User: What surface of the target does this minibinder cover? The target is interleukin-15 isoform X1 from Hylinae.

Target sequence: MNLWIMFILSIISLQNFACNQVFAESQKWKAIKKDLDTLEQASKGSIWDIRRSKYWARNYKSDLSLYTAKIDDYTETCIQPIFYCYCAEIKVVLEEMKISGDEKEAKELGNRLDHMRANLPSKNKLPDGCKKCEEYEEKSFNEFIDSFKTLAQKMNS

Starting binder: SEELEEKIASEQQIASLLAARAKKAQRRLDELPDGDDEEEERIRAKLQRLMLAYGVVMEELRAM

A model of the two together, with the target as the first chain:
């Protein structure tokens, strides 16, 4: 095989590797978006019978507020710590659901959240210049979910 | 292991968030005008649930 053929095959191989990596990344973020849509629909009763959920019945008109970053906070350095903050906020909701007697529903959502988080690097050391979770402004559940969807879209782009 | 360290860090973060919510609920209760009994009862019930959830998370941390 001559050098020209070897060079062409190397270029084609590099292009195929890059395309496969882009497809793998896109599938991770589609799964995250699907899980966030599921969480949003859960608060509206579309996946569970919300009239039977003790937690959502108490919080439907909602005292529930979650730490939510602004779009200006989505810097390249801080976007991953913010993602982990949002995951932790959902886990807080799930722990409250367990206390309220909705353990089965909480486990179902928790499994989806754990799957979503497992697709990211496991370290969440806070870089300099990034806020701790509790330093963000508190927003309604709907505002939080919308922000989380925007974050996931930005991480996918 | 790194896997255990990540679980501990995650549970510590959840505990910190529960504590922050409980502190906010207590502050709201302290700032509530006299005579709003329905709102007071609602805030106290939320604070109790947050304290119970915090206790569960702290016990899980101690077991690790």
């Amino acid at each position: 095989m001559n050098l020209w053929i070897m060079f062409i095959l190397s270029i084609i191989s590099l292009q195929n590797f890059a395309c496969n990596q882009v497809f793998a990344e896109s599938q991770k973020w589609k799964a995250i978006k699907k899980d966030l849509d599921t969480l949003e629909q859960a608060s509206k009763g579309s996946i569970w019978d919300i009239r039977r959920s003790k937690y959502w019945a108490r919080n439907y008109k909602s005292d529930l507020s979650l730490y939510t970053a602004k779009i200006d906070d989505y810097t390249e350095t801080c976007i991953q710590p913010i993602f982990y903050c949002y995951c932790a906020e959902i886990k807080v909701v799930l722990e409250e659901m367990k206390i309220s007697g909705d353990e089965k529903e909480a486990k179902e959502l928790g499994n989806r959240l754990d799957h979503m988080r497992a697709n990211l690097p496991s370290k969440n050391k806070l870089p300099d210049g990034c806020k701790k979770c509790e330093e963000y402004e508190e927003k309604s559940f709907n505002e939080f979910i919308d922000s989380f969807k925007t974050l996931a879209q930005k991480m996918n782009s | 292991s790194e896997e255990l360290e990540e679980k501990i860090a995650s549970e510590q973060q959840i505990a910190s968030l529960l504590a922050a919510r409980a502190k906010k609920a207590q502050r709201r209760l302290d700032e509530l005008p006299d005579g709003d009994d329905e709102e007071e009862e609602r805030i106290r019930a939320k604070l109790q649930r947050l304290m119970l959830a915090y206790g569960v998370v702290m016990e899980e941390l101690r077991a690790m």

Advisor: Two binder helices cover a largely helical face and its neighbouring loops, where a small nonpolar patch lies among many acidic side chains and a few basic ones. All structures and effects here are computed, not measured. Each variant is compared with the working design, the best so far.

User: Is binding better after Glu6→Leu/Leu17→Phe/Arg21→Tyr, or not?

Advisor: It's predicted to be far worse. Originally, these first-helix residues hydrogen-bond to target Ser122, cover target Ala88 and Val92, and pair with target Glu89, respectively. The variant has no reliable placement, and no single edit can be blamed.

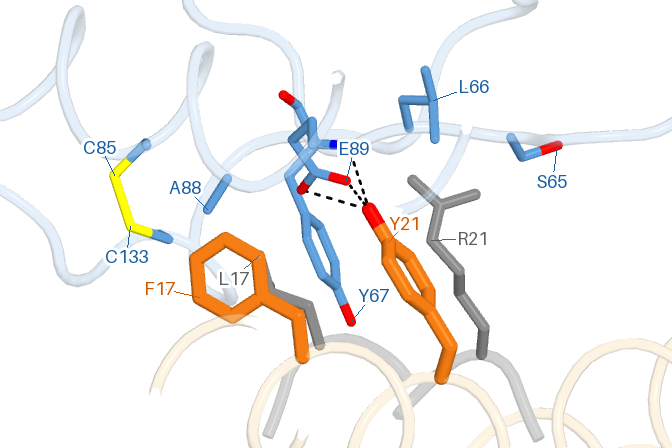
Leu17→Phe/Arg21→Tyr near target Tyr67 and Glu89, with old side chains gray, new ones orange and target residues blue. Here and below, any dashes link polar atoms that lie close in one sampled model; the text goes by what most predictions agree on, which may be fewer bonds.

User: Is the effect of Glu6→Lys/Leu52→Asp on affinity positive, negative, or null?

Advisor: Negative, as modelled. Binder position 6 loses its hydrogen bond to target Ser122. On the second helix, aspartate still meets target Ile99, but a charge probably suits that greasy neighbour poorly.

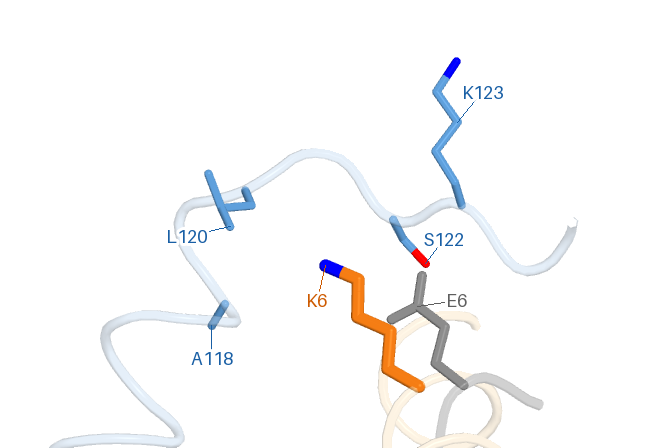
Glu6→Lys near target Ser122 and Lys123.

User: Would you expect Arg21→Leu to loosen the binder's hold?

Advisor: Yes, the predicted hold loosens greatly. Arginine bonds to the backbone of target Ser65 and forms a salt bridge with target Glu89. Leucine can do neither, which may explain why no convincing pose emerges.

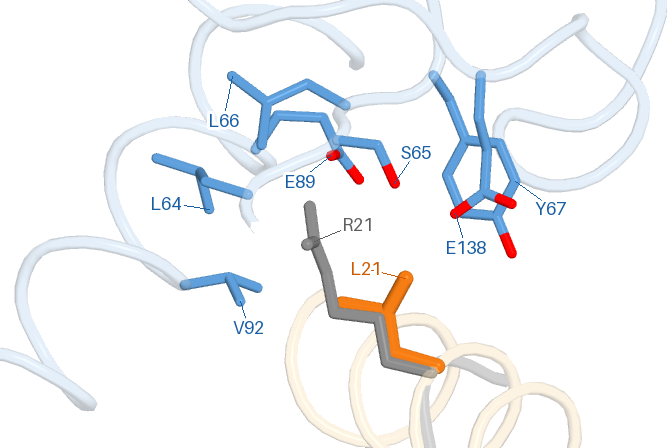
Arg21→Leu laid onto the earlier pose, near target Ser65 and Glu89.

User: Is it a worse binder after Arg21→Trp/Lys46→Tyr?

Advisor: Yes, far worse in prediction. Aromatic rings replace both the partner of target Glu89 and a lysine bonded to the backbone of target Asp63. Their own contacts are too uncertain to describe.

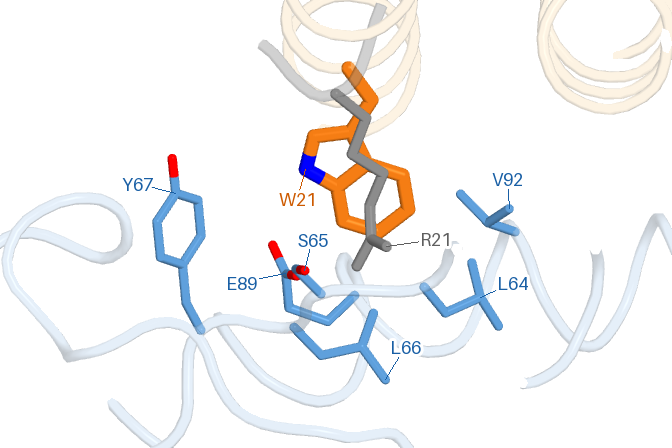
Arg21→Trp near target Ser65 and Glu89.

User: Would Arg49→Val/Leu50→Gly/Ala53→Val help or hurt?

Advisor: Hurt badly, the predictions say. The original residues sit by target Arg58, Glu96 and Glu95, respectively, and the variant finds no dependable pose. Glycine and valine favor helices less, so the second helix may suffer.

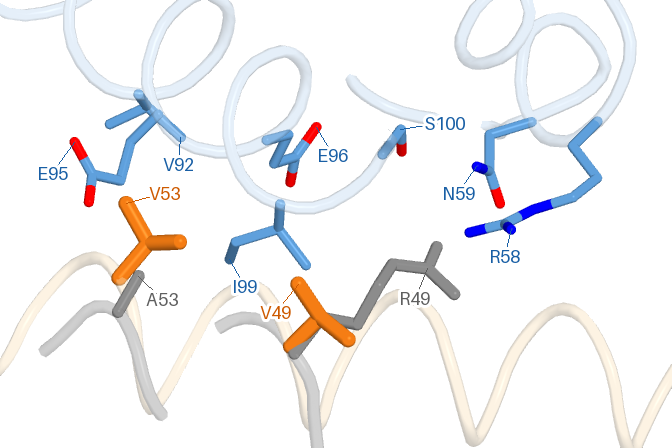
Arg49→Val/Ala53→Val near target Arg58, Glu95 and Glu96.

User: Would Arg21→Lys/Val56→Ser be expected to raise or lower binding?

Advisor: Raise it, by prediction, so this becomes the working design. Lysine keeps the bonds to target Ser65 and Glu89 and rests against target Val92, while serine only grazes target Glu95. Either edit could be responsible.

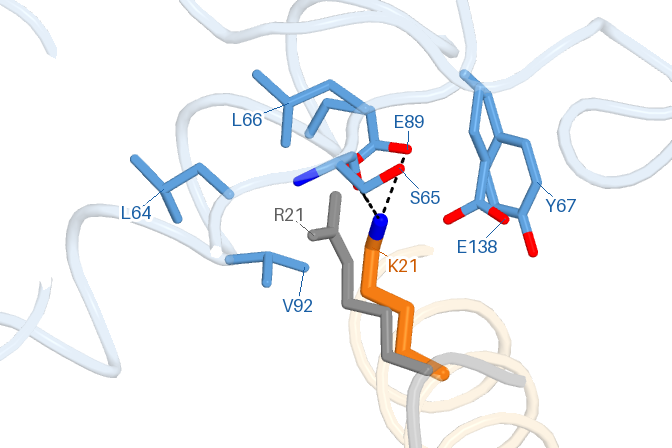
Arg21→Lys near target Ser65, Glu89 and Val92.

User: Is binding better after Ile14→Val?

Advisor: Better, yes, as computed, and the edit is kept. Both side chains touch target Ala88 and Lys91, but the smaller may fit more comfortably. Binder Ser10 also gains a hydrogen bond to that lysine.

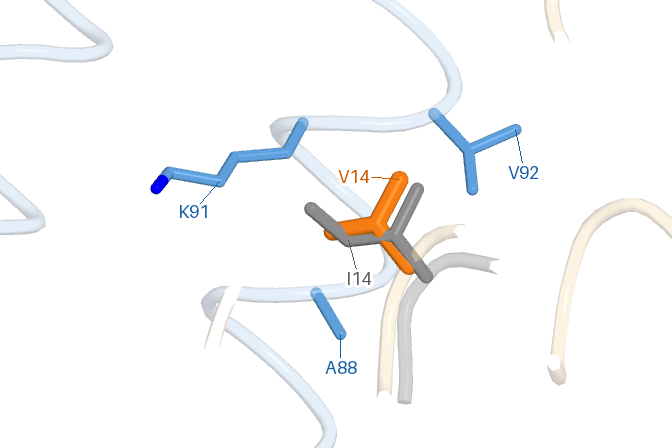
Ile14→Val near target Ala88, Lys91 and Val92.

User: Is the effect of Lys7→Arg/Arg49→Met/Glu60→His positive, negative, or null?

Advisor: Roughly null, in prediction. Salt bridges to target Asp114, Asp63 and Glu96 disappear. Perhaps in compensation, methionine lies against target Ile99 and a repulsion with target Glu95 is removed.

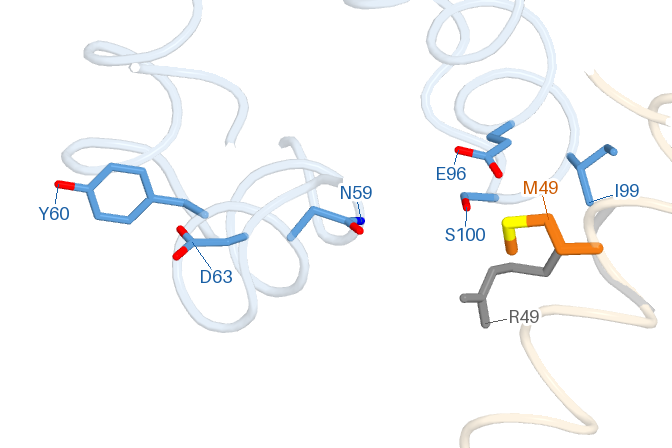
Arg49→Met near target Asp63, Glu96 and Ile99.

User: Would Ser56→His loosen the hold?

Advisor: No, the modelled hold is about unchanged. Histidine hydrogen-bonds to target Glu95, which serine hardly reaches, but binder Leu52 and Ala53 lose packing, possibly cancelling the gain.

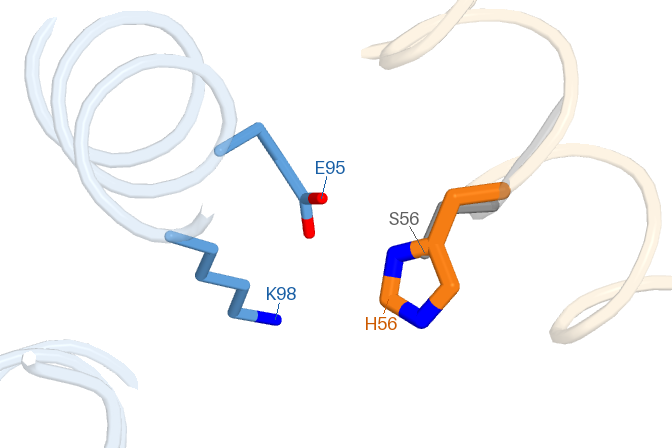
Ser56→His near target Glu95 and Lys98.

User: Is Ser10→Glu/Asp34→Glu/Leu50→His worse than the working design?

Advisor: No, it's predicted to bind better, and all three edits carry forward. Binder position 10 trades a hydrogen bond with target Lys91 for a salt bridge with target Arg117. Histidine hydrogen-bonds to target Glu96, which leucine only brushes, while binder loop position 34 makes no lasting contact. Both new polar pairings plausibly help, though neither is isolated.

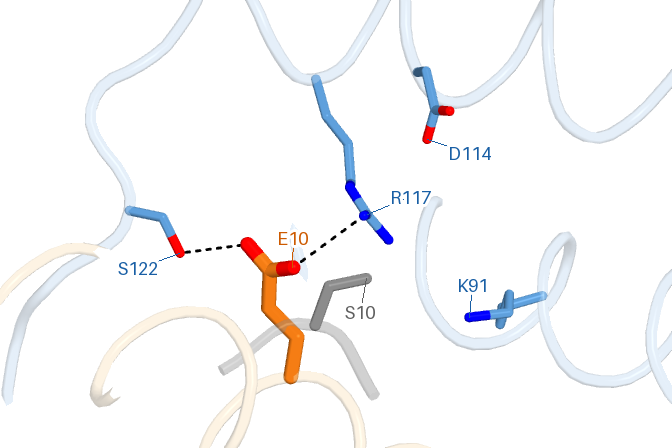
Ser10→Glu near target Lys91 and Arg117.

User: Would Glu6→Gln/Leu18→Phe/Arg42→Gly help or hurt?

Advisor: Hurt, as modelled. Glutamine bonds to target Ser122, and phenylalanine extends beyond target Val92 to the acidic Glu95 and Glu96. Glycine gives up the salt bridge to target Asp63, which may outweigh those additions.

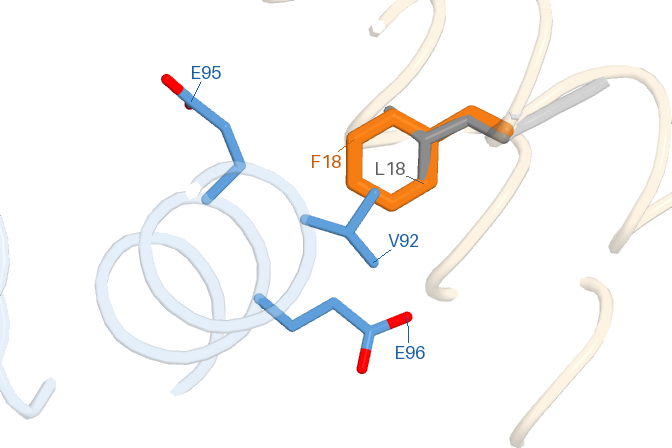
Leu18→Phe near target Val92, Glu95 and Glu96.

User: Would Lys21→Gln raise or lower binding?

Advisor: Lower it sharply, by prediction. Glutamine retains the hydrogen bond to target Ser65 but loses packing and the salt bridges to target Glu89 and Glu138. Together with the leucine result, this suggests the site needs a positive charge.

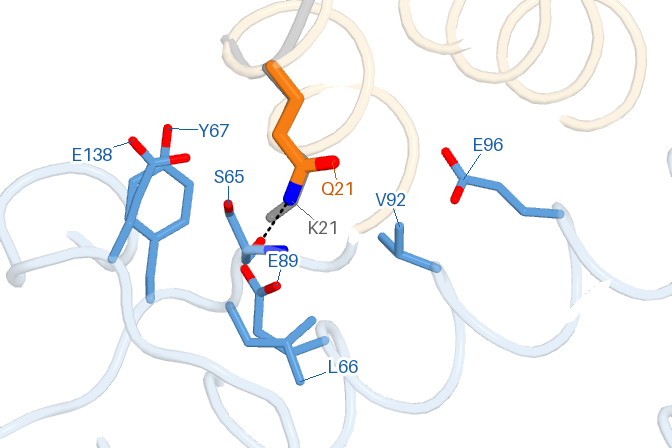
Lys21→Gln near target Ser65, Glu89 and Glu138.

User: Is binding better after Ser16→His/Lys24→Asn/Arg49→Leu?

Advisor: Not better; it's computed to be about the same. Histidine preserves the hydrogen bond to target Glu134, and asparagine swaps a salt bridge with target Glu138 for a hydrogen bond to target Tyr67. Leucine drops a bond to target Asn59 but reaches target Ile99. These trades appear to balance.

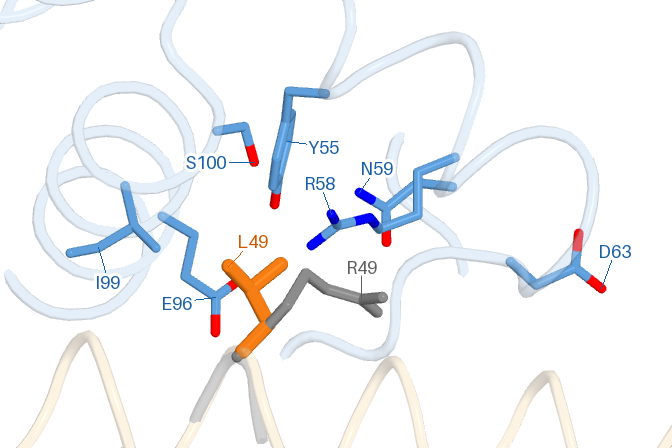
Arg49→Leu near target Tyr55, Asn59 and Ile99.

User: Is the effect of Ala53→Lys positive, negative, or null?

Advisor: Strongly negative, in prediction. Alanine sits against target Glu95, whereas lysine reaches target Val92 and pairs with target Glu96. Despite that pairing, binder Val14 and Ser16 lose contacts, suggesting the long chain disturbs the first helix's fit.

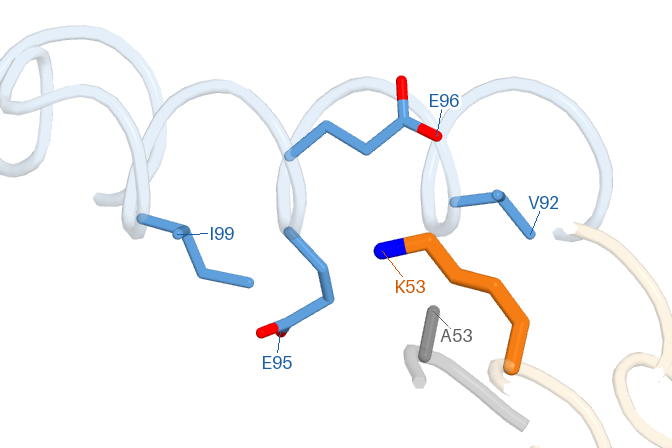
Ala53→Lys near target Val92, Glu95 and Glu96.

User: Would Glu10→Val/Lys46→Arg/Glu60→Pro loosen the hold?

Advisor: Yes, it's expected to loosen. Arginine switches from target Ser65 to Asp63, but removing the glutamates costs salt bridges to target Arg117 and Lys98. Proline may also distort the second helix.

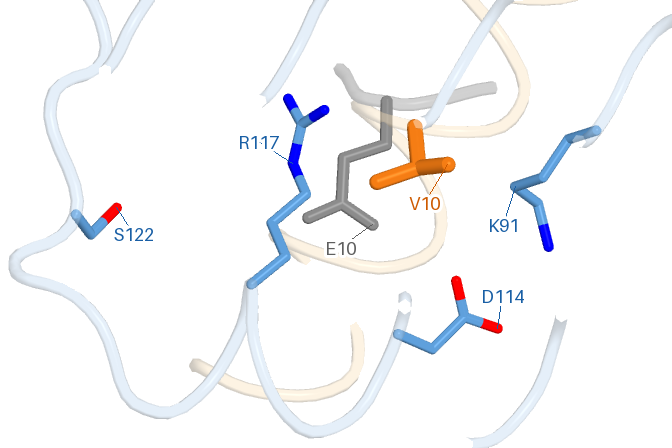
Glu10→Val near target Lys91 and Arg117.

User: Is it a worse binder after Leu18→Gln?

Advisor: Yes, much worse, as computed. Glutamine still touches target Val92, but a polar amide is probably a poor cover for that nonpolar surface. Binder Val14 and Leu52 also lose hydrophobic contacts.

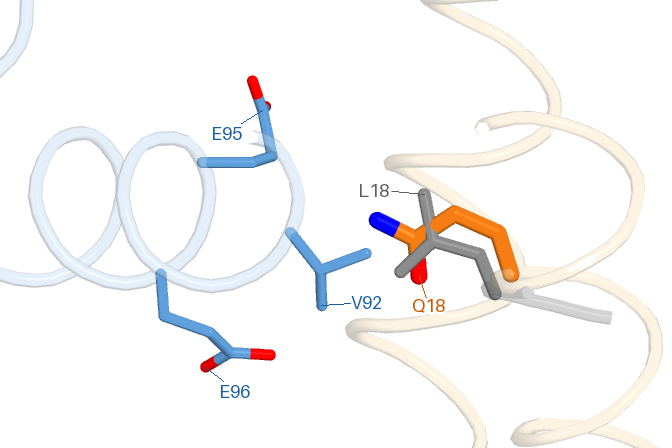
Leu18→Gln near target Val92.

User: Would Glu11→Trp/Val14→Tyr help or hurt?

Advisor: Hurt, according to the predictions. Tryptophan leans on target Lys91 without glutamate's salt bridge, and tyrosine loses valine's contact with target Val92. The rings may be too bulky here.

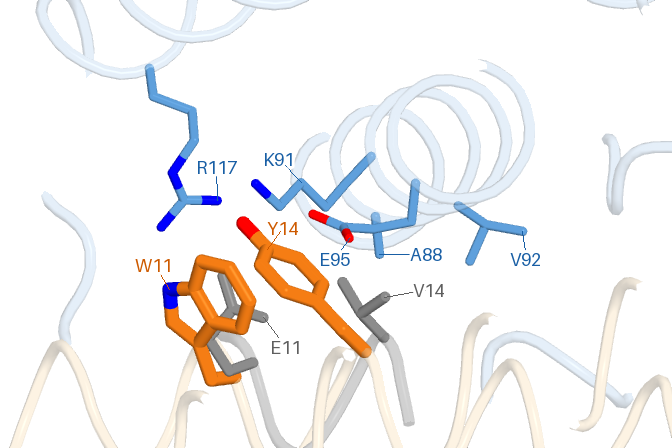
Glu11→Trp/Val14→Tyr near target Ala88, Lys91 and Val92.

User: Would Glu11→Ser/Leu17→Arg/Arg42→Phe raise or lower binding?

Advisor: Lower it greatly, as modelled. Salt bridges to target Lys91 and Asp63 vanish, and the pose shifts. The new arginine gives up much of leucine's broad packing and pairs with target Glu89 and Glu138, possibly competing with binder Lys21.

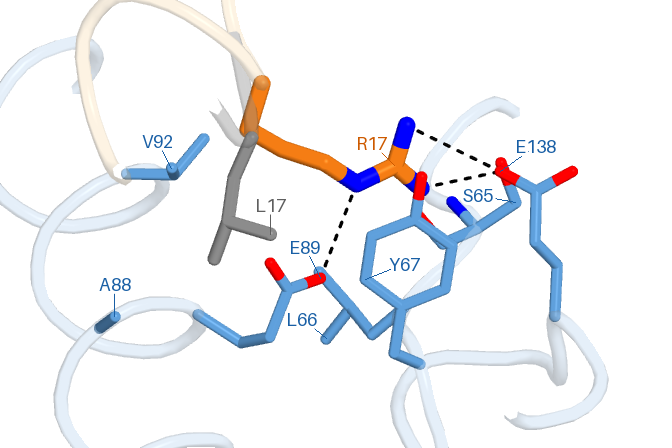
Leu17→Arg near target Tyr67, Glu89 and Glu138.

User: Is binding better after Leu52→Phe?

Advisor: Not better; essentially unchanged in prediction. Both side chains rest on target Ile99, which seems to accept either hydrophobic partner.

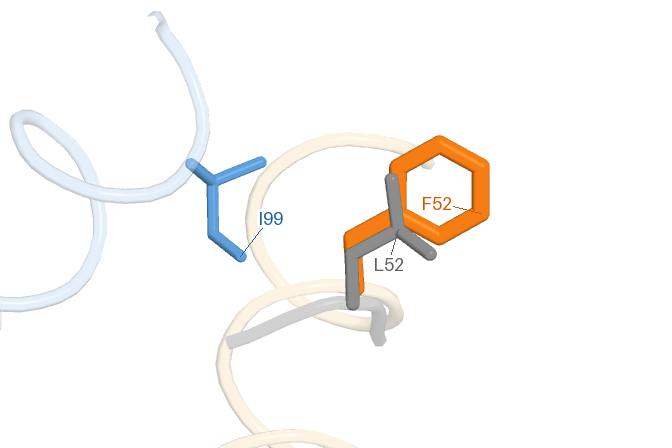
Leu52→Phe beside target Ile99.

User: Which design is best overall?

Advisor: The one carrying Ser10→Glu/Ile14→Val/Arg21→Lys/Asp34→Glu/Leu50→His/Val56→Ser, which is predicted to bind far better than the start, with a confidently modelled interface.

Final sequence: SEELEEKIAEEQQVASLLAAKAKKAQRRLDELPEGDDEEEERIRAKLQRHMLAYGSVMEELRAM

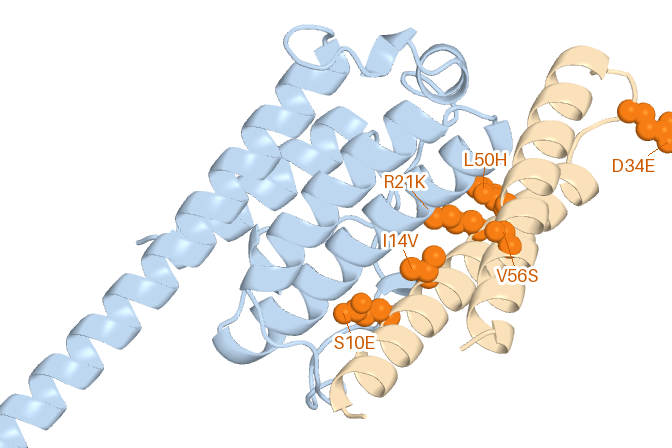
The final complex, with the target pale blue, the binder pale orange and side chains that differ from the start as orange spheres.

User: What does this target want from a binder?

Advisor: The predictions favor a nonpolar first-helix patch of Val14, Leu17 and Leu18 over target Ala88 and Val92. Beside it, they favor a positive side chain at binder position 21, reaching target Glu89, Glu138 and the Ser65 backbone. On the second helix, they favor small Ala53, with either leucine or phenylalanine at position 52 against target Ile99.

Around that core, the favored design pairs binder Glu10, Glu11, Arg42 and His50 with target Arg117, Lys91, Asp63 and Glu96, respectively, though the evidence comes from combined edits. Binder position 49 appears more tolerant.

The predictions argue most clearly against neutralizing binder position 21, making 18 polar or putting lysine at 53. Less certainly, they disfavor a charge at 17, a large ring at 14, and glycine or proline within the helices.